Nanobody variants against a PRD domain-containing protein

The binder, a nanobody, covers a largely helical surface of a PRD domain-containing protein from Bacillaceae, where hydrophobic side chains lie among polar and charged ones. Every structure and outcome here is predicted, and none is measured.

Target sequence: MIAEEIRKVIENSSDSSTCEKIILEVKELLKQANIQMTDAQWLSLVSHLSGMVYRSTHKKLIDPIDKELFNEVSSDSIKLAEKVCNLFNDLHEDEKYLLSIHFESARLKN

Starting binder sequence: EVQLVESGGGLVQPGGSLRLSCAASGFLFLGANMSWVRQAPGKGLEWVATIRAITGITDYVDSVKGRFTISRDNAKKSLYLQMNSLRAEDTAVYYCAKPDEDDPRKFSRGQGTLVTVSS

Computed backbone of the complex, before any changes:
Amino acid sequence: MIAEEIRKVIENSSDSSTCEKIILEVKELLKQANIQMTDAQWLSLVSHLSGMVYRSTHKKLIDPIDKELFNEVSSDSIKLAEKVCNLFNDLHEDEKYLLSIHFESARLKN
Amino acid sequence: EVQLVESGGGLVQPGGSLRLSCAASGFLFLGANMSWVRQAPGKGLEWVATIRAITGITDYVDSVKGRFTISRDNAKKSLYLQMNSLRAEDTAVYYCAKPDEDDPRKFSRGQGTLVTVSS
């Protein structure tokens, strides 16, 4: 069930090959960081990554974010998000803050 | 510990408006999808609206589209429901809901706030 939903996200991505590669890299990074995700959390992260592929491919920068909202997000989650963002080209530097929410949420459940 | 406290309910005439609030604590609000659900007297729970974390994308049950607006304030860890053009059938206890990560049919909720729409 979850595998089919992931496959659909990859197929509907603006660059399916890049999306799949990014997803596999992130899965390995999560393993190395000992972060467990529920199926719903994983699907949410994969969908976000697909959105980042679109923004990177089309050079569509997000608007700057209010960084103060992320004061309660751990530096470890932000650093992991930065590693993931470095897999892409042409992303706004604030992408790491939005992405970090996925890692922080998963860590709090663990 | 997840804590959700609803407020803003009351008695209002048909066609009137109310704004419900929900104060959240005990979880990373910024990362949670949030919903309003309601229970009319003698009826089961009905999903009303959802606002997604991060993207802010909203969705509504057909019966409230165009009349209700869900919103969130991440800095205040608060969820809102603006209810306009209220009808008698909107009478219910309204609950702020945080869906379970694995099972969307499971959720945390508060004690609710009563909305009564009556002449």

Residues are numbered sequentially along each chain, not by an antibody scheme. At the start, the binder touches the target with Leu28 and Leu30 in CDR1, Ile54 in CDR2, Glu101 and Asp102 in CDR3, and Lys77 in the framework. Each round is compared with the reference, the best design so far.

1. Gly31 in CDR1 lightly touches the target's Ile101 and Ser105. Is there reason to worry that Gly31 to Ala will harm binding? Yes, binding is predicted to worsen. The variant has no reliable placement on the target, so contacts cannot explain the loss. There may be little room for a side chain here.

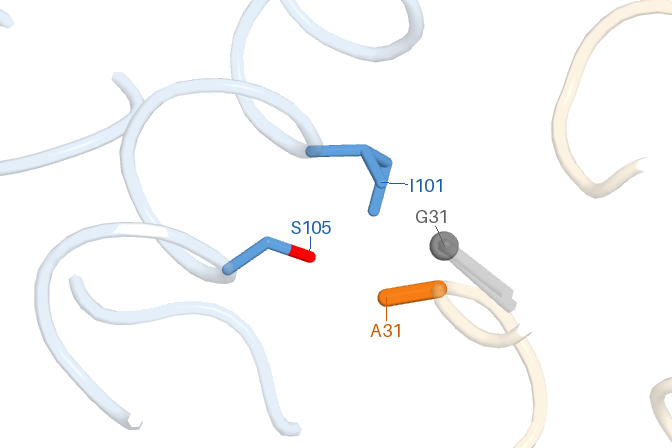
Gly31 to Ala, with the old residue in gray, the new one in orange, and the target's Ile101 and Ser105 in blue. In every panel, a dashed line is a polar contact in that particular model; the text goes by what most predictions agree on, which may be fewer bonds.

2. Leu28 in CDR1 rests against the target's Glu72, Glu104 and Leu108. Is Leu28 to Lys expected to keep, gain or lose binding? It is likely to lose binding, and no dependable bound structure emerges. Despite the nearby glutamates, this spot may suit a hydrophobic side chain better than a positive charge.

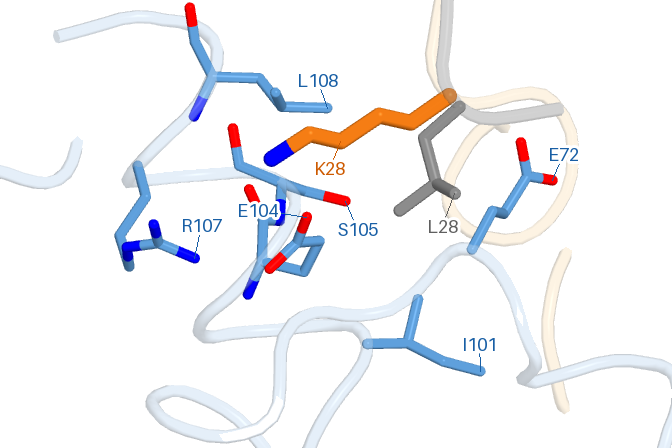
Leu28 to Lys, overlaid on the reference's pose, with target residues including Glu72, Glu104 and Leu108.

3. Ile54 in CDR2 sits against the target's Ile101 and His102. Does Ile54 to His make binding tighter or looser? Looser than the reference, by prediction. How the variant would sit is uncertain, but a polar ring may be a poor substitute for isoleucine's hydrocarbon against this helix.

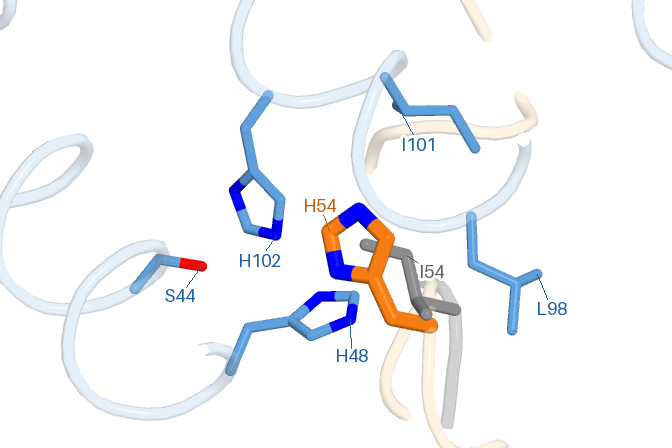
Ile54 to His, with target residues including His48, Ile101 and His102.

4. With Ile54 back against the target's Ile101 and His102, is Ile54 to Thr predicted to strengthen binding? No, the variant appears to bind more weakly, and it cannot be placed with confidence. Threonine keeps the branching but is smaller and more polar, which suggests that branching alone is not enough.

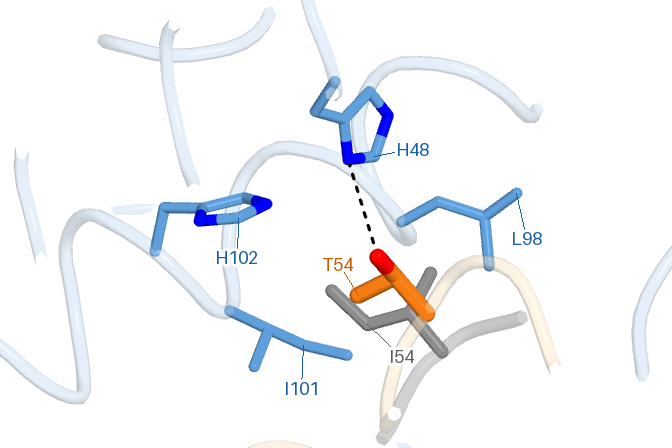
Ile54 to Thr, with the target's His48, Leu98, Ile101 and His102.

5. Glu101 in CDR3 lies against the target's Gln41. True or false: Glu101 to Gln would cost some binding. False; it is predicted to gain binding and becomes the reference. The glutamine still touches Gln41, reaches the target's Lys109 and Asn110, and hydrogen-bonds to the Asn110 backbone. Shedding a negative charge may make this position easier to bury, and the amide adds a hydrogen-bond donor.

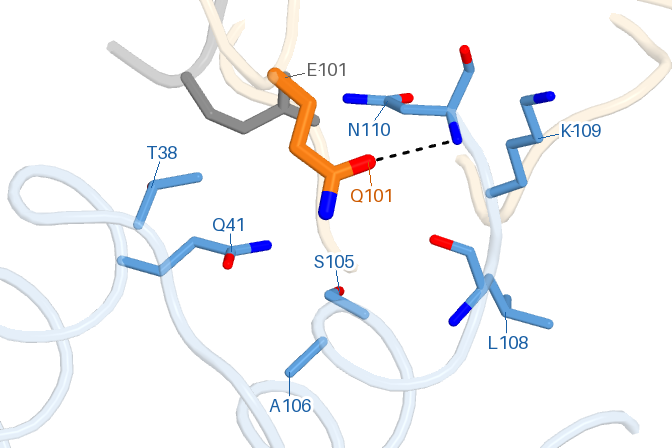
Glu101 to Gln, with target residues including Gln41, Lys109 and Asn110.

6. Arg52 in CDR2 has no lasting contact with the target. Should Arg52 to Tyr be expected to boost binding? No, a decline is expected. Tyrosine makes no consistent contact either, so the interface offers no explanation.

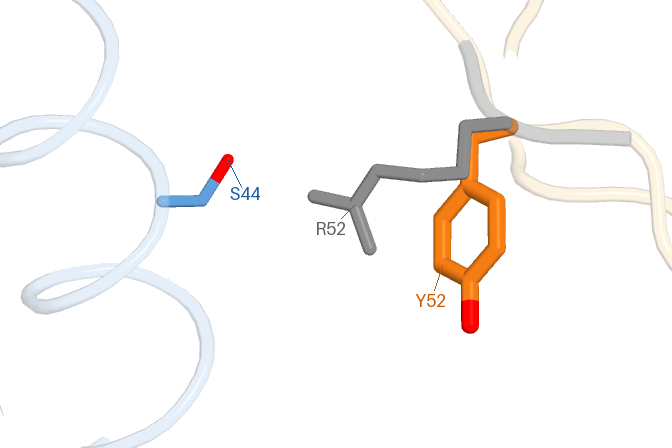
Arg52 to Tyr, with the target's Ser44.

7. The binder's Leu28 still meets the target's Glu72, Glu104 and Leu108. Is there reason to worry that Leu28 to Phe will harm binding? No, it is predicted to enhance it, and the replacement joins Gln101 in the reference. The ring keeps those contacts and adds the target's Val73, Ile101 and Ser105, while the residue's backbone hydrogen-bonds to the target's Asn110. A broad hydrophobic ring probably fills this space between loop and helix more completely.

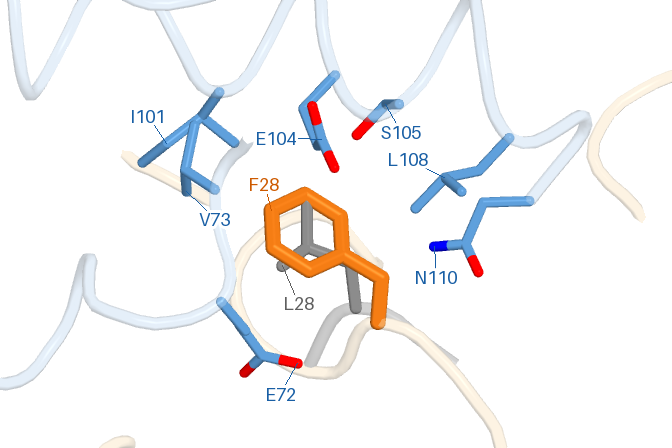
Leu28 to Phe, with target residues including Val73, Ile101, Ser105 and Asn110.

8. The binder's Gln101 touches the target's Gln41, Lys109 and Asn110, with a hydrogen bond to the Asn110 backbone. Is Gln101 to Trp expected to keep, gain or lose binding? A gain is predicted, so the reference now carries Phe28 and Trp101. Tryptophan gives up that bond and lies against the target's Thr38 and Lys109. In CDR1, Phe28 now also presses on the target's Asn110, and the Gly31 backbone hydrogen-bonds to the target's Ser105. The large ring and a closer CDR1 fit may together outweigh the lost bond.

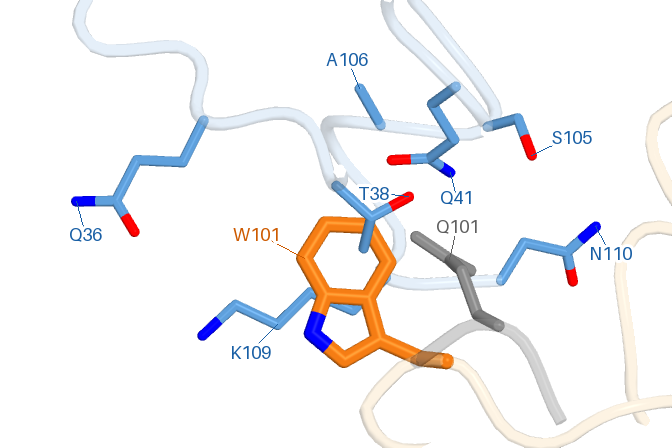
Gln101 to Trp, with target residues including Thr38, Gln41, Lys109 and Asn110.

9. The binder's Phe28 nestles among the target's Glu72, Val73, Ile101, Glu104, Ser105, Leu108 and Asn110, with a backbone hydrogen bond to Asn110. Does Phe28 to Arg make binding tighter or looser? Far looser than the reference, as computed, with no trustworthy bound arrangement. Any attraction to the glutamates apparently cannot repay the loss of hydrophobic packing.

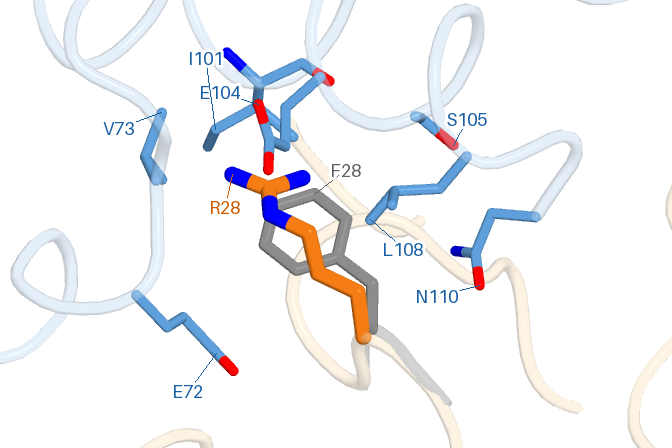
Phe28 to Arg, overlaid on the reference's pose, with target residues including Glu72, Val73 and Glu104.

10. Ala32 in CDR1 only grazes the target's Asn110. Is Ala32 to Ser predicted to strengthen binding? No, the variant appears to bind more weakly. Serine makes the same faint contact, which leaves the decline unexplained.

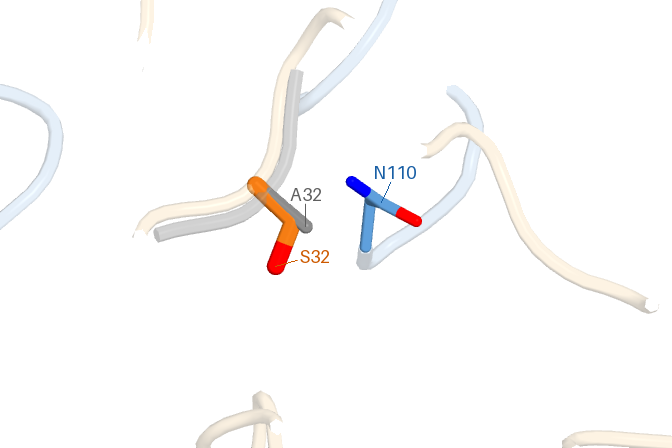
Ala32 to Ser, with the target's Asn110.

11. The binder's Ile54 remains against the target's Ile101 and His102. True or false: Ile54 to Tyr would cost some binding. True, a loss is predicted. Tyrosine touches the target's His48, Leu98 and Ile101 and hydrogen-bonds to His48, but it leaves His102, and the binder's framework Asn74 loses contact with the target's Leu69. The bulky ring may shift the binder, costing more than the new bond provides.

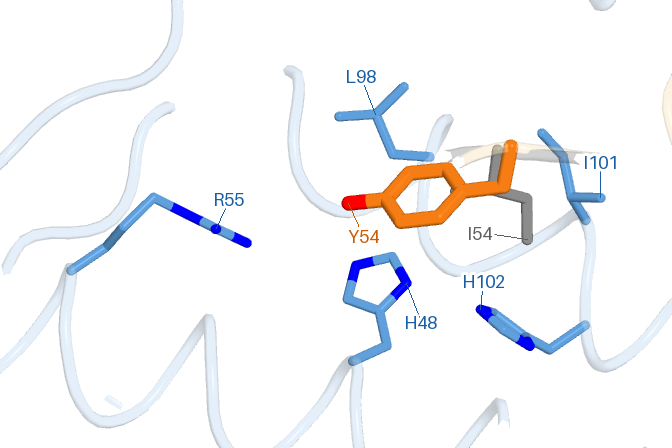
Ile54 to Tyr, with target residues including His48, Leu98 and Ile101.

12. Lys98 in CDR3 just brushes the target's Asn110. Should Lys98 to Thr be expected to boost binding? No, a steep decline is expected. Threonine finds no stable partner on the target. In CDR1, Phe28 loses both its packing and its hydrogen bond with the target's Asn110, and Gly31 loses its bond to the target's Ser105. The lysine may therefore act indirectly, holding the binding loops in position.

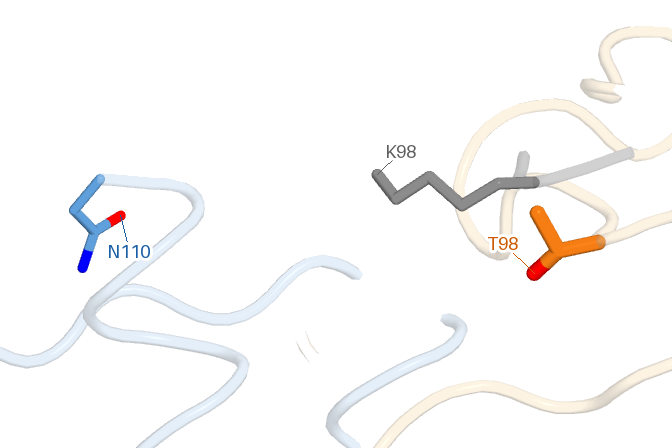
Lys98 to Thr, with the target's Asn110.

13. Phe27 in CDR1 makes only glancing contact with the target's Asn110. Is there reason to worry that Phe27 to Leu will harm binding? Yes, binding is predicted to worsen. Leucine has no persistent contact with the target. So small a change explains little, though the ring might help to shape CDR1.

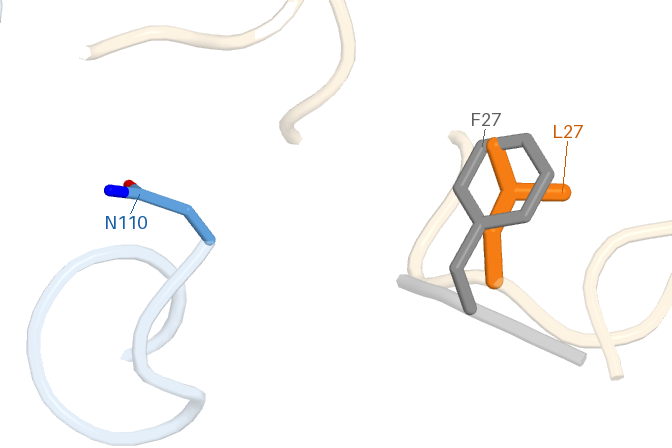
Phe27 to Leu, with the target's Asn110.

14. The binder's Ile54 touches the target's Ile101 and His102 as in round 3, but the reference now has Phe28 and Trp101. Is Ile54 to His expected to keep, gain or lose binding here? It is likely to lose binding. Histidine retains both neighbors and hydrogen-bonds to His102, yet the binder's Asn74 parts from the target's Leu69. As with tyrosine, a new polar bond seems not to make up for isoleucine's fit.

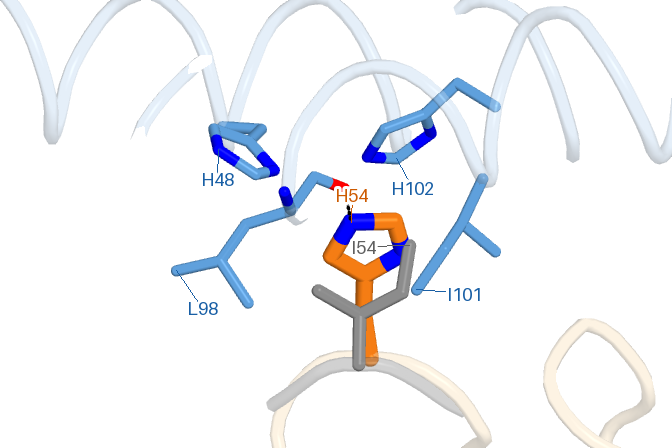
Ile54 to His, with the target's His48, Leu98, Ile101 and His102.

15. Leu30 in CDR1 leans on the target's Phe70 and Ile101. Does Leu30 to Tyr make binding tighter or looser? Much looser than the reference, by prediction. The variant's position on the target is unresolved, but tyrosine may be too long for this hydrophobic patch, or may bury its hydroxyl without a partner.

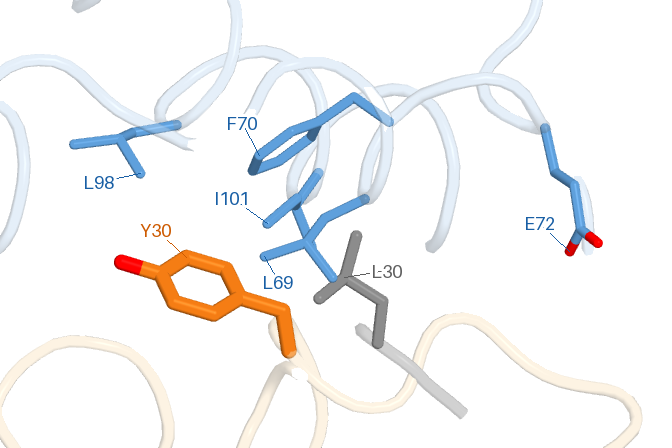
Leu30 to Tyr, with target residues including Leu69, Phe70 and Ile101.

16. The binder's Phe28 bridges the target's Glu72 and Val73 and the stretch from Ile101 to Asn110. Is Phe28 to Met predicted to strengthen binding? No, the variant appears to bind far more weakly, and no convincing complex results. Methionine is hydrophobic but slender and flexible, so the ring's breadth and rigidity probably matter too.

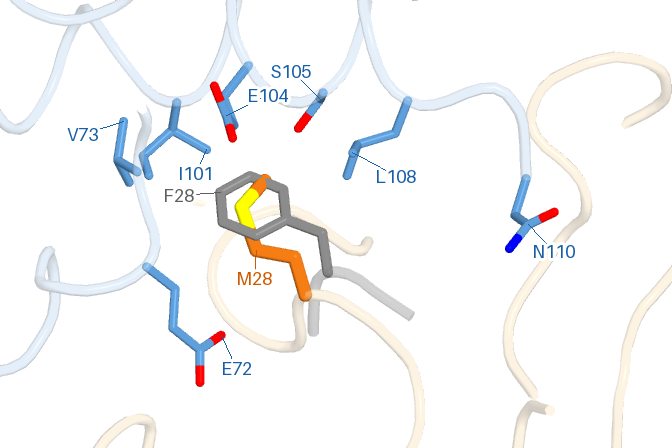
Phe28 to Met, with target residues including Val73, Ile101 and Leu108.

17. The binder's Gly31 hydrogen-bonds through its backbone to the target's Ser105. True or false: Gly31 to Asp would cost some binding. True, and the predicted loss is large. No reliable structure shows why. Since alanine also fared worse, crowding or backbone strain is plausible, perhaps compounded by a negative charge near the target's Glu104.

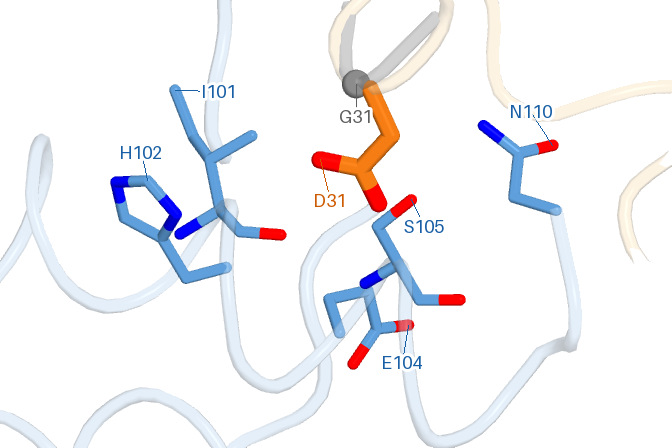
Gly31 to Asp, overlaid on the reference's pose, with target residues including Ile101, Glu104 and Ser105.

18. The binder's Phe28 has the target's hydrophobic Val73, Ile101 and Leu108 among its partners. Should Phe28 to His be expected to boost binding? No, a sharp decline is expected, and the variant has no well-defined place on the target. Histidine's ring is smaller and more polar, which suggests that flatness alone does not satisfy this site.

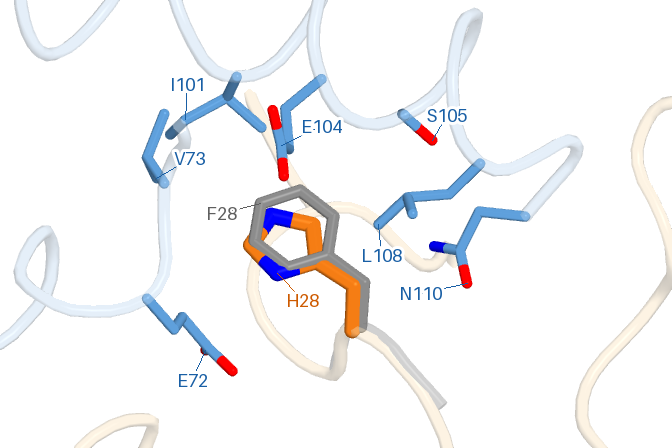
Phe28 to His, overlaid on the reference's pose, with target residues including Val73, Ile101 and Leu108.

The best design overall is the reference from round 8, which is predicted to bind far better than the start. It carries Leu28 to Phe and Glu101 to Trp, the latter by way of Gln.

Final binder sequence: EVQLVESGGGLVQPGGSLRLSCAASGFFFLGANMSWVRQAPGKGLEWVATIRAITGITDYVDSVKGRFTISRDNAKKSLYLQMNSLRAEDTAVYYCAKPDWDDPRKFSRGQGTLVTVSS

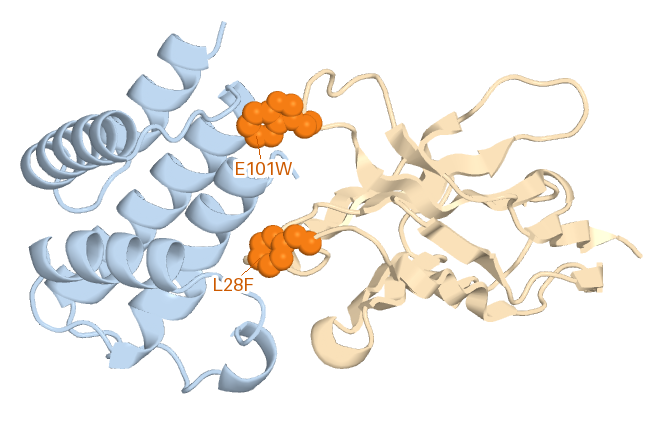
The whole final complex, with the target in pale blue, the binder in pale orange, and the side chains that differ from the start as orange spheres.

The predictions favor a binder with a hydrophobic CDR1 fitted closely to the target's helix around Ile101 and the neighboring loop. Binder position 28 does best with a broad, nonpolar phenylalanine ring. Leu30 covers the target's Phe70 and Ile101, and Gly31, with no side chain, brings its backbone to the target's Ser105. In CDR2, the compact, hydrophobic Ile54 suits the target's Ile101 and His102. In CDR3, position 101 favors neutral glutamine over glutamate, and a large tryptophan against the target's Thr38 and Lys109 over either. The framework adds Asn74 against the target's Leu69 and a salt bridge from Lys77 to the target's Glu72, though neither position is varied here.

In the binder, the predictions argue against Lys, Arg, His or Met at 28, Tyr at 30, Ala or Asp at 31, and His, Thr or Tyr at 54, even where a new hydrogen bond forms. They also favor keeping Phe27, Ala32, Arg52 and especially Lys98, although these touch the target little or not at all.